Scientist: The surface this nanobody covers is a mostly helical patch of acidic and hydrophobic side chains on the delta subunit of NAD-dependent formate dehydrogenase from Gammaproteobacteria.

The target is: MTFDYNQQHLIKMANQIAGNMPTRENVPAQIVQHMMQFWTPPMRADLKKIAEHTAELLSDDVLAAVAMQD

The starting binder is: QVQLVESGGGLVQPGGSLRLSCAASGFTFDARLMTWVRQAPGKGPEWIATIFGSGRIRYADSTKGRFTISRDNAKNTLYLQMTSLKPEDTALYYCARLDRYPGSSSSRLYRGPGTQVTVSS

Colleague: Every structure and outcome here comes from prediction rather than measurement. Numbering runs sequentially along each chain, not by an antibody scheme. Each trial mutates the parent, meaning the best binder so far.

Scientist: How would you characterise the effect of serine in place of Thr35?

Colleague: Unfavourable: predicted binding suffers. Thr35, in CDR1, only grazes the target's Ala67, and the variant has no reliable placement. Losing a methyl group may loosen local packing, though so faint a contact explains little.

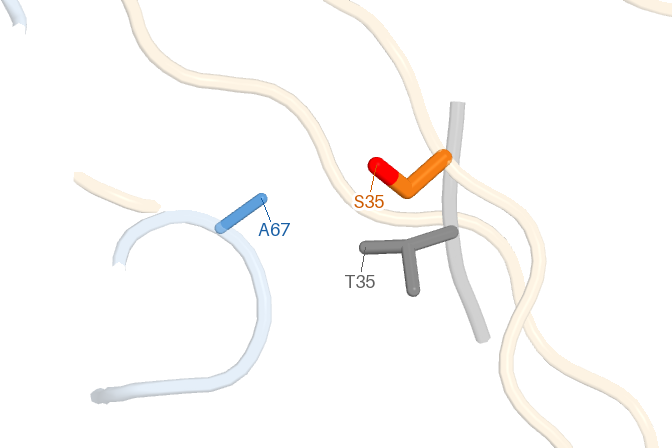
Serine (orange) in place of the binder's Thr35 (gray), with the target's Ala67 (blue). In every panel, a dashed line is a polar contact in that particular model; a bond that most other predictions lack is treated as absent in the text.

Scientist: With arginine in place of Tyr59, does the binder hold on more tightly?

Colleague: Seemingly not; its predicted grip loosens. Tyr59, in CDR2, just brushes the target's Glu25. Arginine could in principle pair with that acid, but no dependable complex emerges, and the contacts leave the reason open.

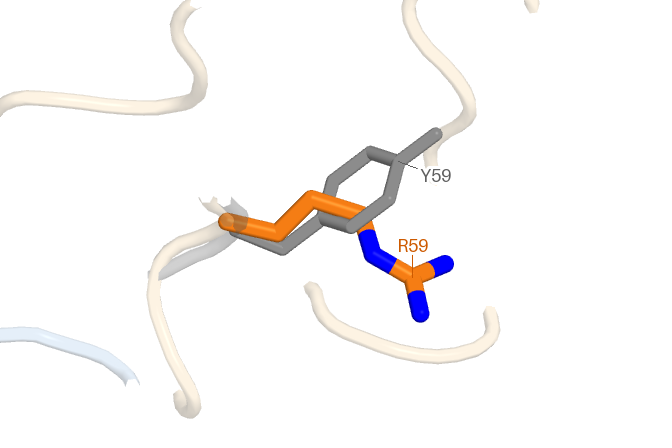
Arginine in place of Tyr59, laid onto the parent's pose, with no target residue close enough to draw.

Scientist: Would lysine in place of Phe52, with tyrosine in place of Ser107, make binding worse or better?

Colleague: Far worse, by prediction. Phe52, in CDR2, rests against the target's Asp60, while Ser107, in CDR3, lies against its Glu52 and shares a backbone hydrogen bond with it. The variant's position is uncertain. Either the lost ring at 52 or the added bulk at 107 could be responsible.

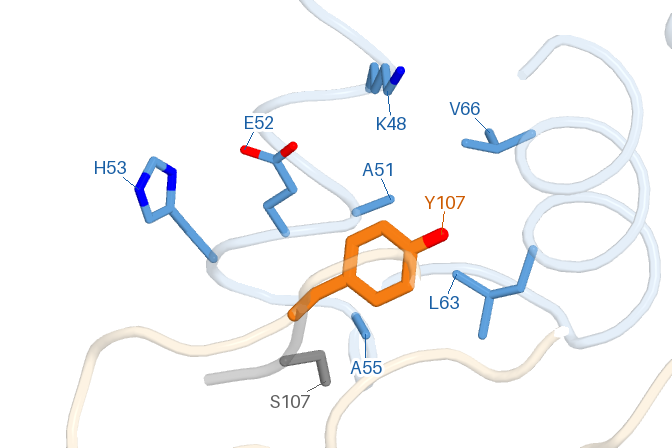
Tyrosine in place of Ser107, with target residues including Ala51, Glu52 and His53.

Scientist: What is the effect of leucine in place of Arg58 and isoleucine in place of Leu98?

Colleague: Strongly unfavourable: computed binding falls sharply. Arg58, in CDR2, skims the target's Arg24, and Leu98, in CDR3, packs against its Leu63. The variant finds no convincing fit. Removing a positive charge may hurt on this acidic surface, or isoleucine's branching near the backbone may disturb CDR3.

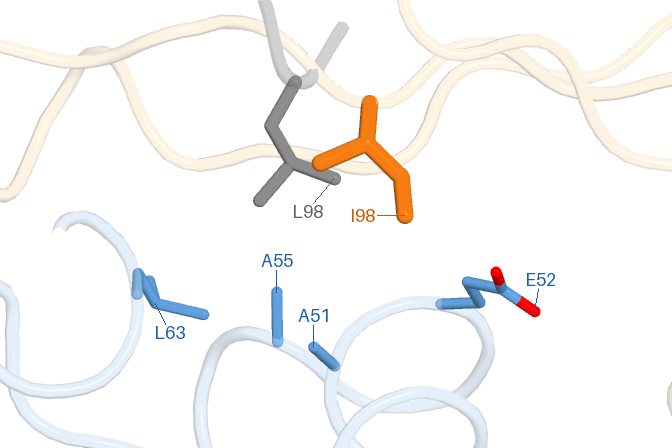
Isoleucine in place of Leu98, with the target's Ala51, Glu52, Ala55 and Leu63.

Scientist: Is the hold tighter with valine in place of Ser105 and glycine in place of Ser107?

Colleague: Seemingly not; the modelled grip stays similar, and the parent is kept. In CDR3, Ser105 hardly reaches the target's His53 and Glu56, whereas valine settles against Glu56. Glycine gives up packing on the target's Glu52 but keeps the backbone hydrogen bond, which needs no side chain. The binder's Asp61 also gains a backbone hydrogen bond to the target's Asn26. The gains and loss may cancel.

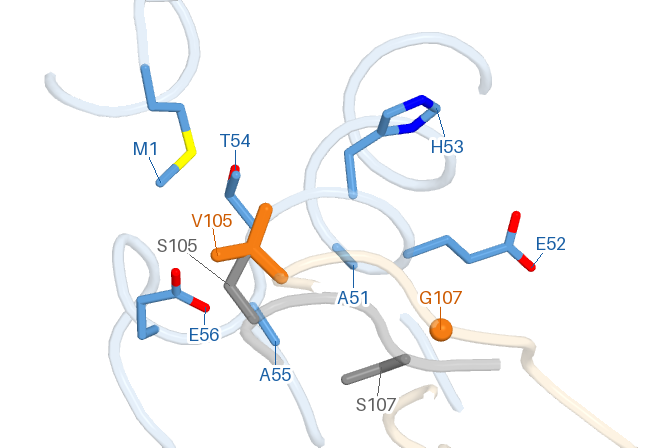
Valine in place of Ser105 and glycine in place of Ser107, with target residues including Glu52, His53 and Glu56.

Scientist: Hypothetically, would lysine in place of Leu33 be worse or better?

Colleague: Much worse for expected binding. Leu33, in CDR1, makes a hydrophobic contact with the target's Leu63, and the variant cannot be placed with confidence. A charged group is probably costly to bury there.

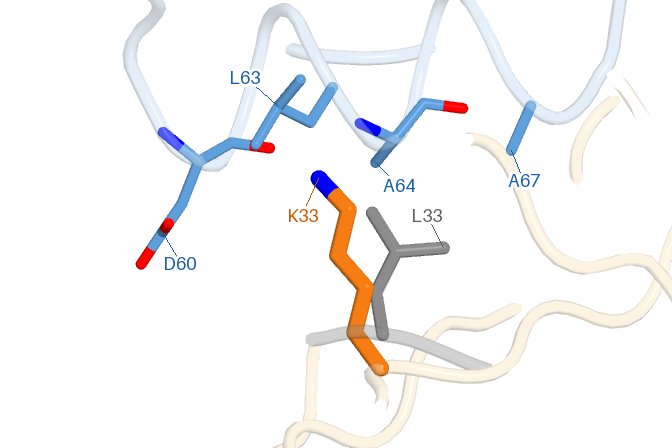
Lysine in place of Leu33, laid onto the parent's pose, with the target's Asp60, Leu63, Ala64 and Ala67.

Scientist: Characterise leucine in place of Arg32 together with valine in place of Gly103.

Colleague: Unfavourable: modelled binding weakens. In this parent, Arg32 of CDR1 forms salt bridges with the target's Glu56 and Asp60 and leans on its Ala55 and Leu63. Gly103, in CDR3, has no lasting target contact. The variant's docking is unresolved. Leucine cannot make those bridges, and valine may restrict the loop, so either could contribute.

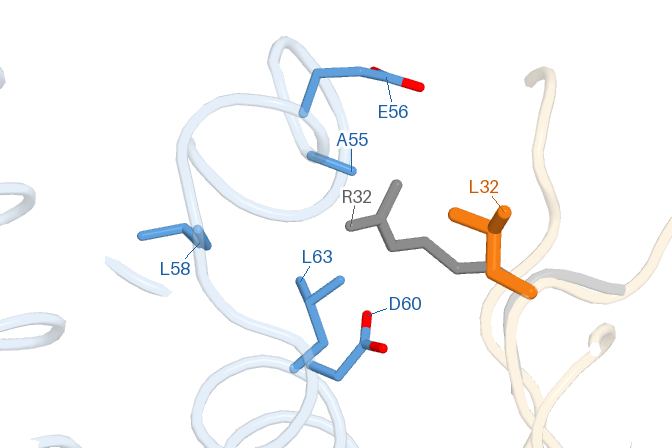
Leucine in place of Arg32, laid onto the parent's pose, with target residues including Glu56, Asp60 and Leu63.

Scientist: Does tyrosine in place of Leu33, with serine in place of Met34, tighten the hold?

Colleague: Seemingly yes; predicted binding improves greatly, and this becomes the parent. Tyrosine keeps leucine's packing against the target's Leu63 and adds a hydrogen bond to that residue's backbone. Position 34 has no steady target contact before or after. Elsewhere, the binder's Arg58, Leu98 and Leu109 gain packing against the target's Asp60, Glu52 and Val66, respectively. A ring tipped with a hydroxyl plausibly suits this spot, but serine may also help by reshaping CDR1.

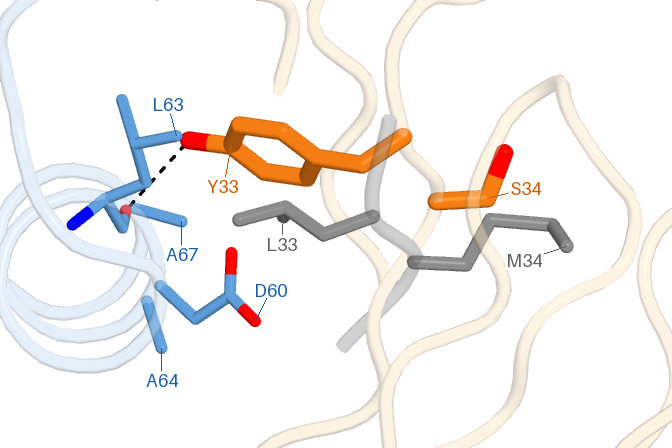
Tyrosine in place of Leu33 and serine in place of Met34, with the target's Asp60, Leu63, Ala64 and Ala67.

Scientist: Would arginine in place of Gly53 make this binder worse or better?

Colleague: Better, in the prediction, so it is carried forward. Neither residue at this CDR2 position engages the target consistently, and the binder's Arg111 loses its hydrogen bond to the backbone of the target's Gln69. The contacts don't explain the gain, though longer-range attraction to the acidic surface is possible.

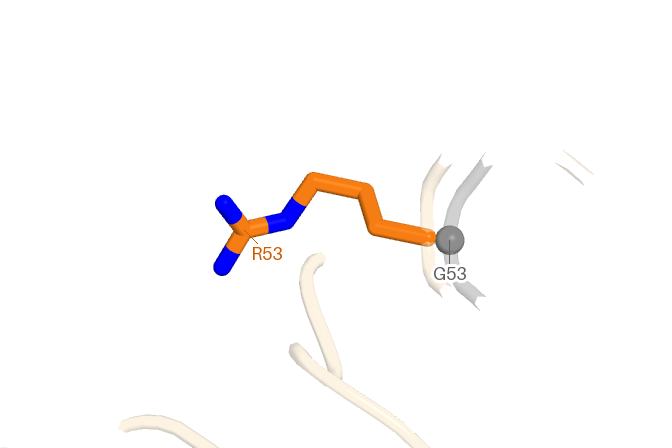
Arginine in place of Gly53, with no target residue near enough to draw.

Scientist: What is the effect of leucine in place of Tyr33 and tyrosine in place of Ser107?

Colleague: Unfavourable: computed binding suffers. Leucine still packs against the target's Leu63 but loses the hydrogen bond to its backbone. Ser107 only grazes the target's Glu52 in this parent, while tyrosine lies against it. That fuller contact may fail to repay the lost bond, or may bring a cost of its own.

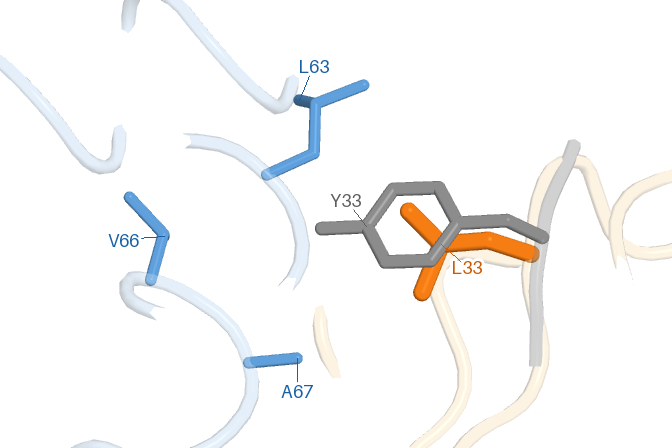
Leucine in place of Tyr33, with the target's Leu63, Val66 and Ala67.

Scientist: Does it hold more tightly with tyrosine in place of both Thr50 and Arg58?

Colleague: Seemingly not; its predicted grip loosens drastically. In CDR2, Thr50 just reaches the target's Ala64, and Arg58 now forms salt bridges with its Asp60 and Asp61. No trustworthy arrangement emerges for the variant. Tyrosine cannot replace that charge pairing, and a ring at 50 may crowd the interface.

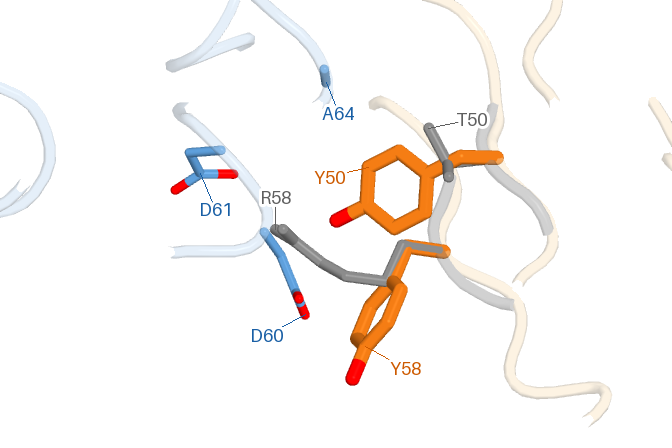
Tyrosine in place of both Thr50 and Arg58, laid onto the parent's pose, with the target's Asp60, Asp61 and Ala64.

Scientist: Would tyrosine in place of Leu98, plus lysine in place of Arg108, be worse or better?

Colleague: Far worse, as modelled. In CDR3, Leu98 rests on the target's Glu52, which Arg108 only brushes. The variant has no well-defined binding position. Since lysine preserves the charge, crowding by tyrosine is a reasonable suspicion, but the trial doesn't separate the mutations.

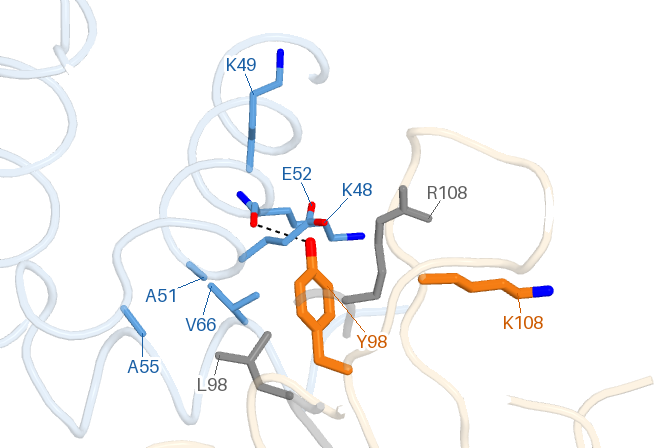
Tyrosine in place of Leu98 and lysine in place of Arg108, with target residues including Lys48, Glu52 and Val66.

Scientist: How would you characterise leucine in place of Tyr33 with valine in place of Phe52?

Colleague: Very unfavourable: expected binding drops steeply. Leucine contacts the target's Leu63 and Ala64 without tyrosine's hydrogen bond, and valine, like phenylalanine, meets its Asp60. The binder's Arg32 regains contacts with the target's Asp60 and Leu63, and its Arg58 bonds to the target's Arg24 backbone. In the binder's framework, however, Pro45 leaves the target's Met68, and Trp47 loses its backbone hydrogen bond to the target's Asn26 and its packing against Ala64. The smaller side chains may let the binder shift into a poorer fit.

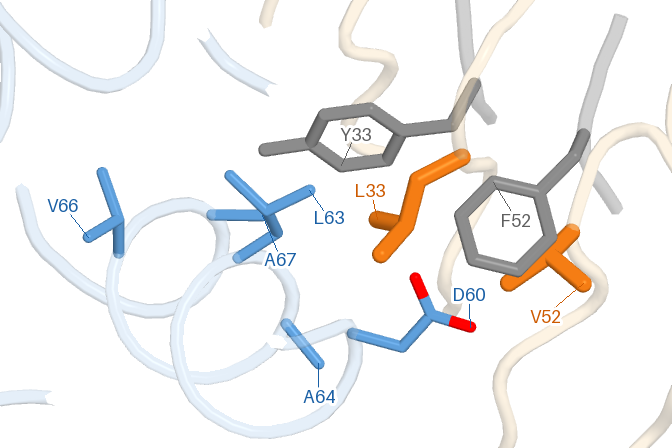
Leucine in place of Tyr33 and valine in place of Phe52, with target residues including Asp60, Leu63 and Ala64.

Scientist: Does valine in place of Arg32 give a tighter hold?

Colleague: Seemingly not; the computed grip stays similar, so the parent stands. Arg32 makes only glancing contact with the target's Ala55 and Glu56 in this parent, and valine still skims Ala55. The charge appears dispensable at this stage.

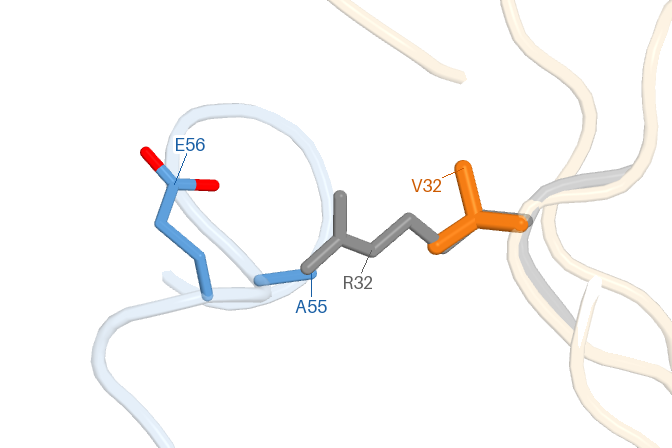
Valine in place of Arg32, with the target's Ala55 and Glu56.

Scientist: Would leucine in place of Arg32, with isoleucine in place of Asp99, make binding worse or better?

Colleague: Better, by prediction, and both mutations pass into the parent. Leucine gives up arginine's faint contacts with the target's Ala55 and Glu56, and position 99, in CDR3, has no persistent target contact either way. Direct contacts don't account for the gain. Removing a negative charge might help against an acidic patch, but neither mutation can take sole credit.

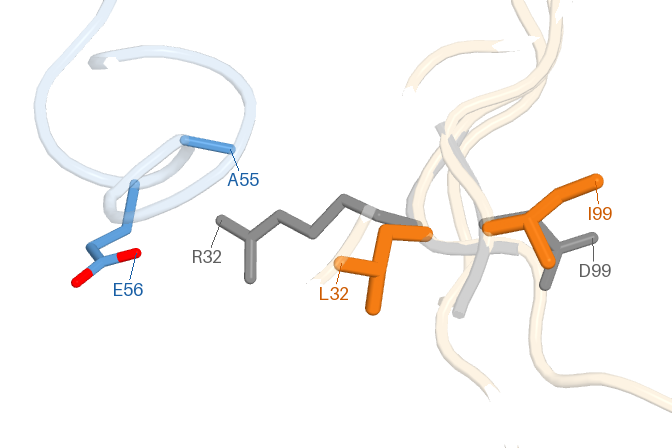
Leucine in place of Arg32 and isoleucine in place of Asp99, with the target's Ala55 and Glu56.

Scientist: What is the effect of lysine in place of Tyr33?

Colleague: Strongly unfavourable: predicted binding suffers badly. Tyrosine both packs against the target's Leu63 and bonds to its backbone, whereas the lysine variant has no credible placement. As when lysine replaces leucine here, a charge seems poorly suited to this hydrophobic spot.

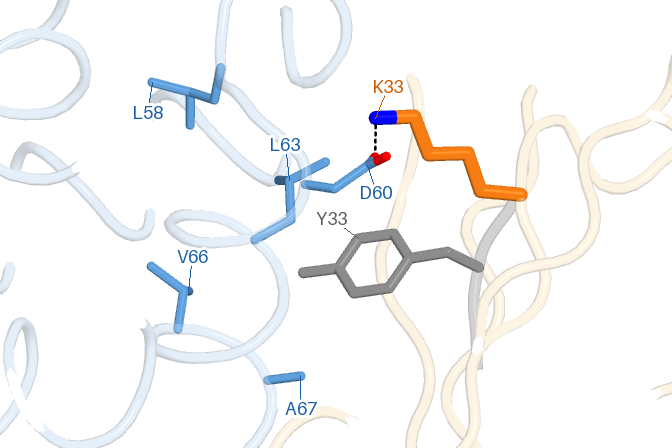
Lysine in place of Tyr33, with target residues including Leu63, Val66 and Ala67.

Scientist: Is the hold tighter with phenylalanine in place of Tyr33 and lysine in place of Leu98?

Colleague: Seemingly not; the modelled grip is far looser, and the complex is uncertain. Phenylalanine lacks the hydroxyl for bonding to the backbone of the target's Leu63. Lysine might pair with the target's Glu52, but it replaces a leucine that packs there. Either loss could matter.

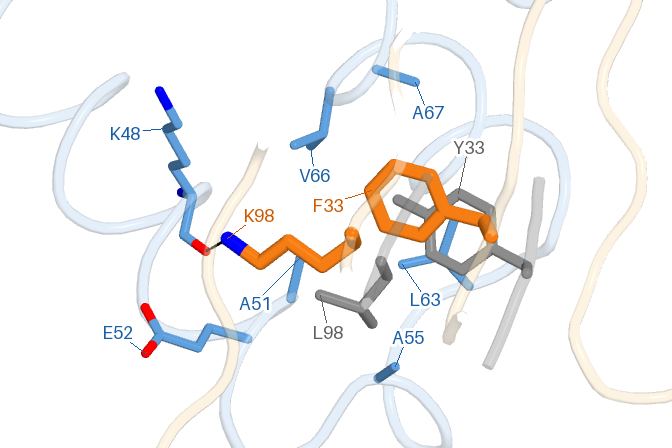
Phenylalanine in place of Tyr33 and lysine in place of Leu98, with target residues including Glu52, Leu63 and Val66.

Scientist: Which design comes out best overall?

Colleague: The one that brings Leu32, Tyr33, Ser34, Arg53 and Ile99 into the starting binder. It is predicted to bind far better than the start, with a confidently modelled interface.

Its sequence is: QVQLVESGGGLVQPGGSLRLSCAASGFTFDALYSTWVRQAPGKGPEWIATIFRSGRIRYADSTKGRFTISRDNAKNTLYLQMTSLKPEDTALYYCARLIRYPGSSSSRLYRGPGTQVTVSS

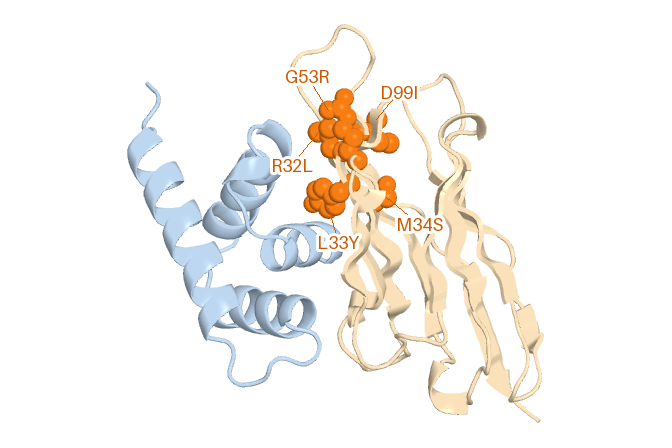
The whole final complex, with the target pale blue, the binder pale orange and side chains that differ from the start as orange spheres.

Scientist: What does this target want from a binder?

Colleague: The predictions favour hydrophobic packing bordered by positive charges. The binder's Tyr33 supplies a ring and a hydrogen bond at the target's Leu63. The binder's Val37, Pro45 and Trp47 cover the target's Met68, whose backbone bonds to the binder's Tyr94. Small side chains at binder positions 35 and 96 meet the target's Ala67, and leucines at 98 and 109 lie against its Glu52. The binder's Phe52 and Arg56 engage the target's Asp60, while its Arg58 bridges the target's Asp60 and Asp61, and its Arg111 pairs with the target's Asp70.

Away from steady contact, the predictions favour binder Arg53, Ser34 together with Tyr33, and Leu32 together with Ile99. They argue against lysine at 33, serine at 35 and arginine at 59. They also suggest keeping the binder's Phe52, Arg58 and Leu98, although that evidence comes only from paired mutations.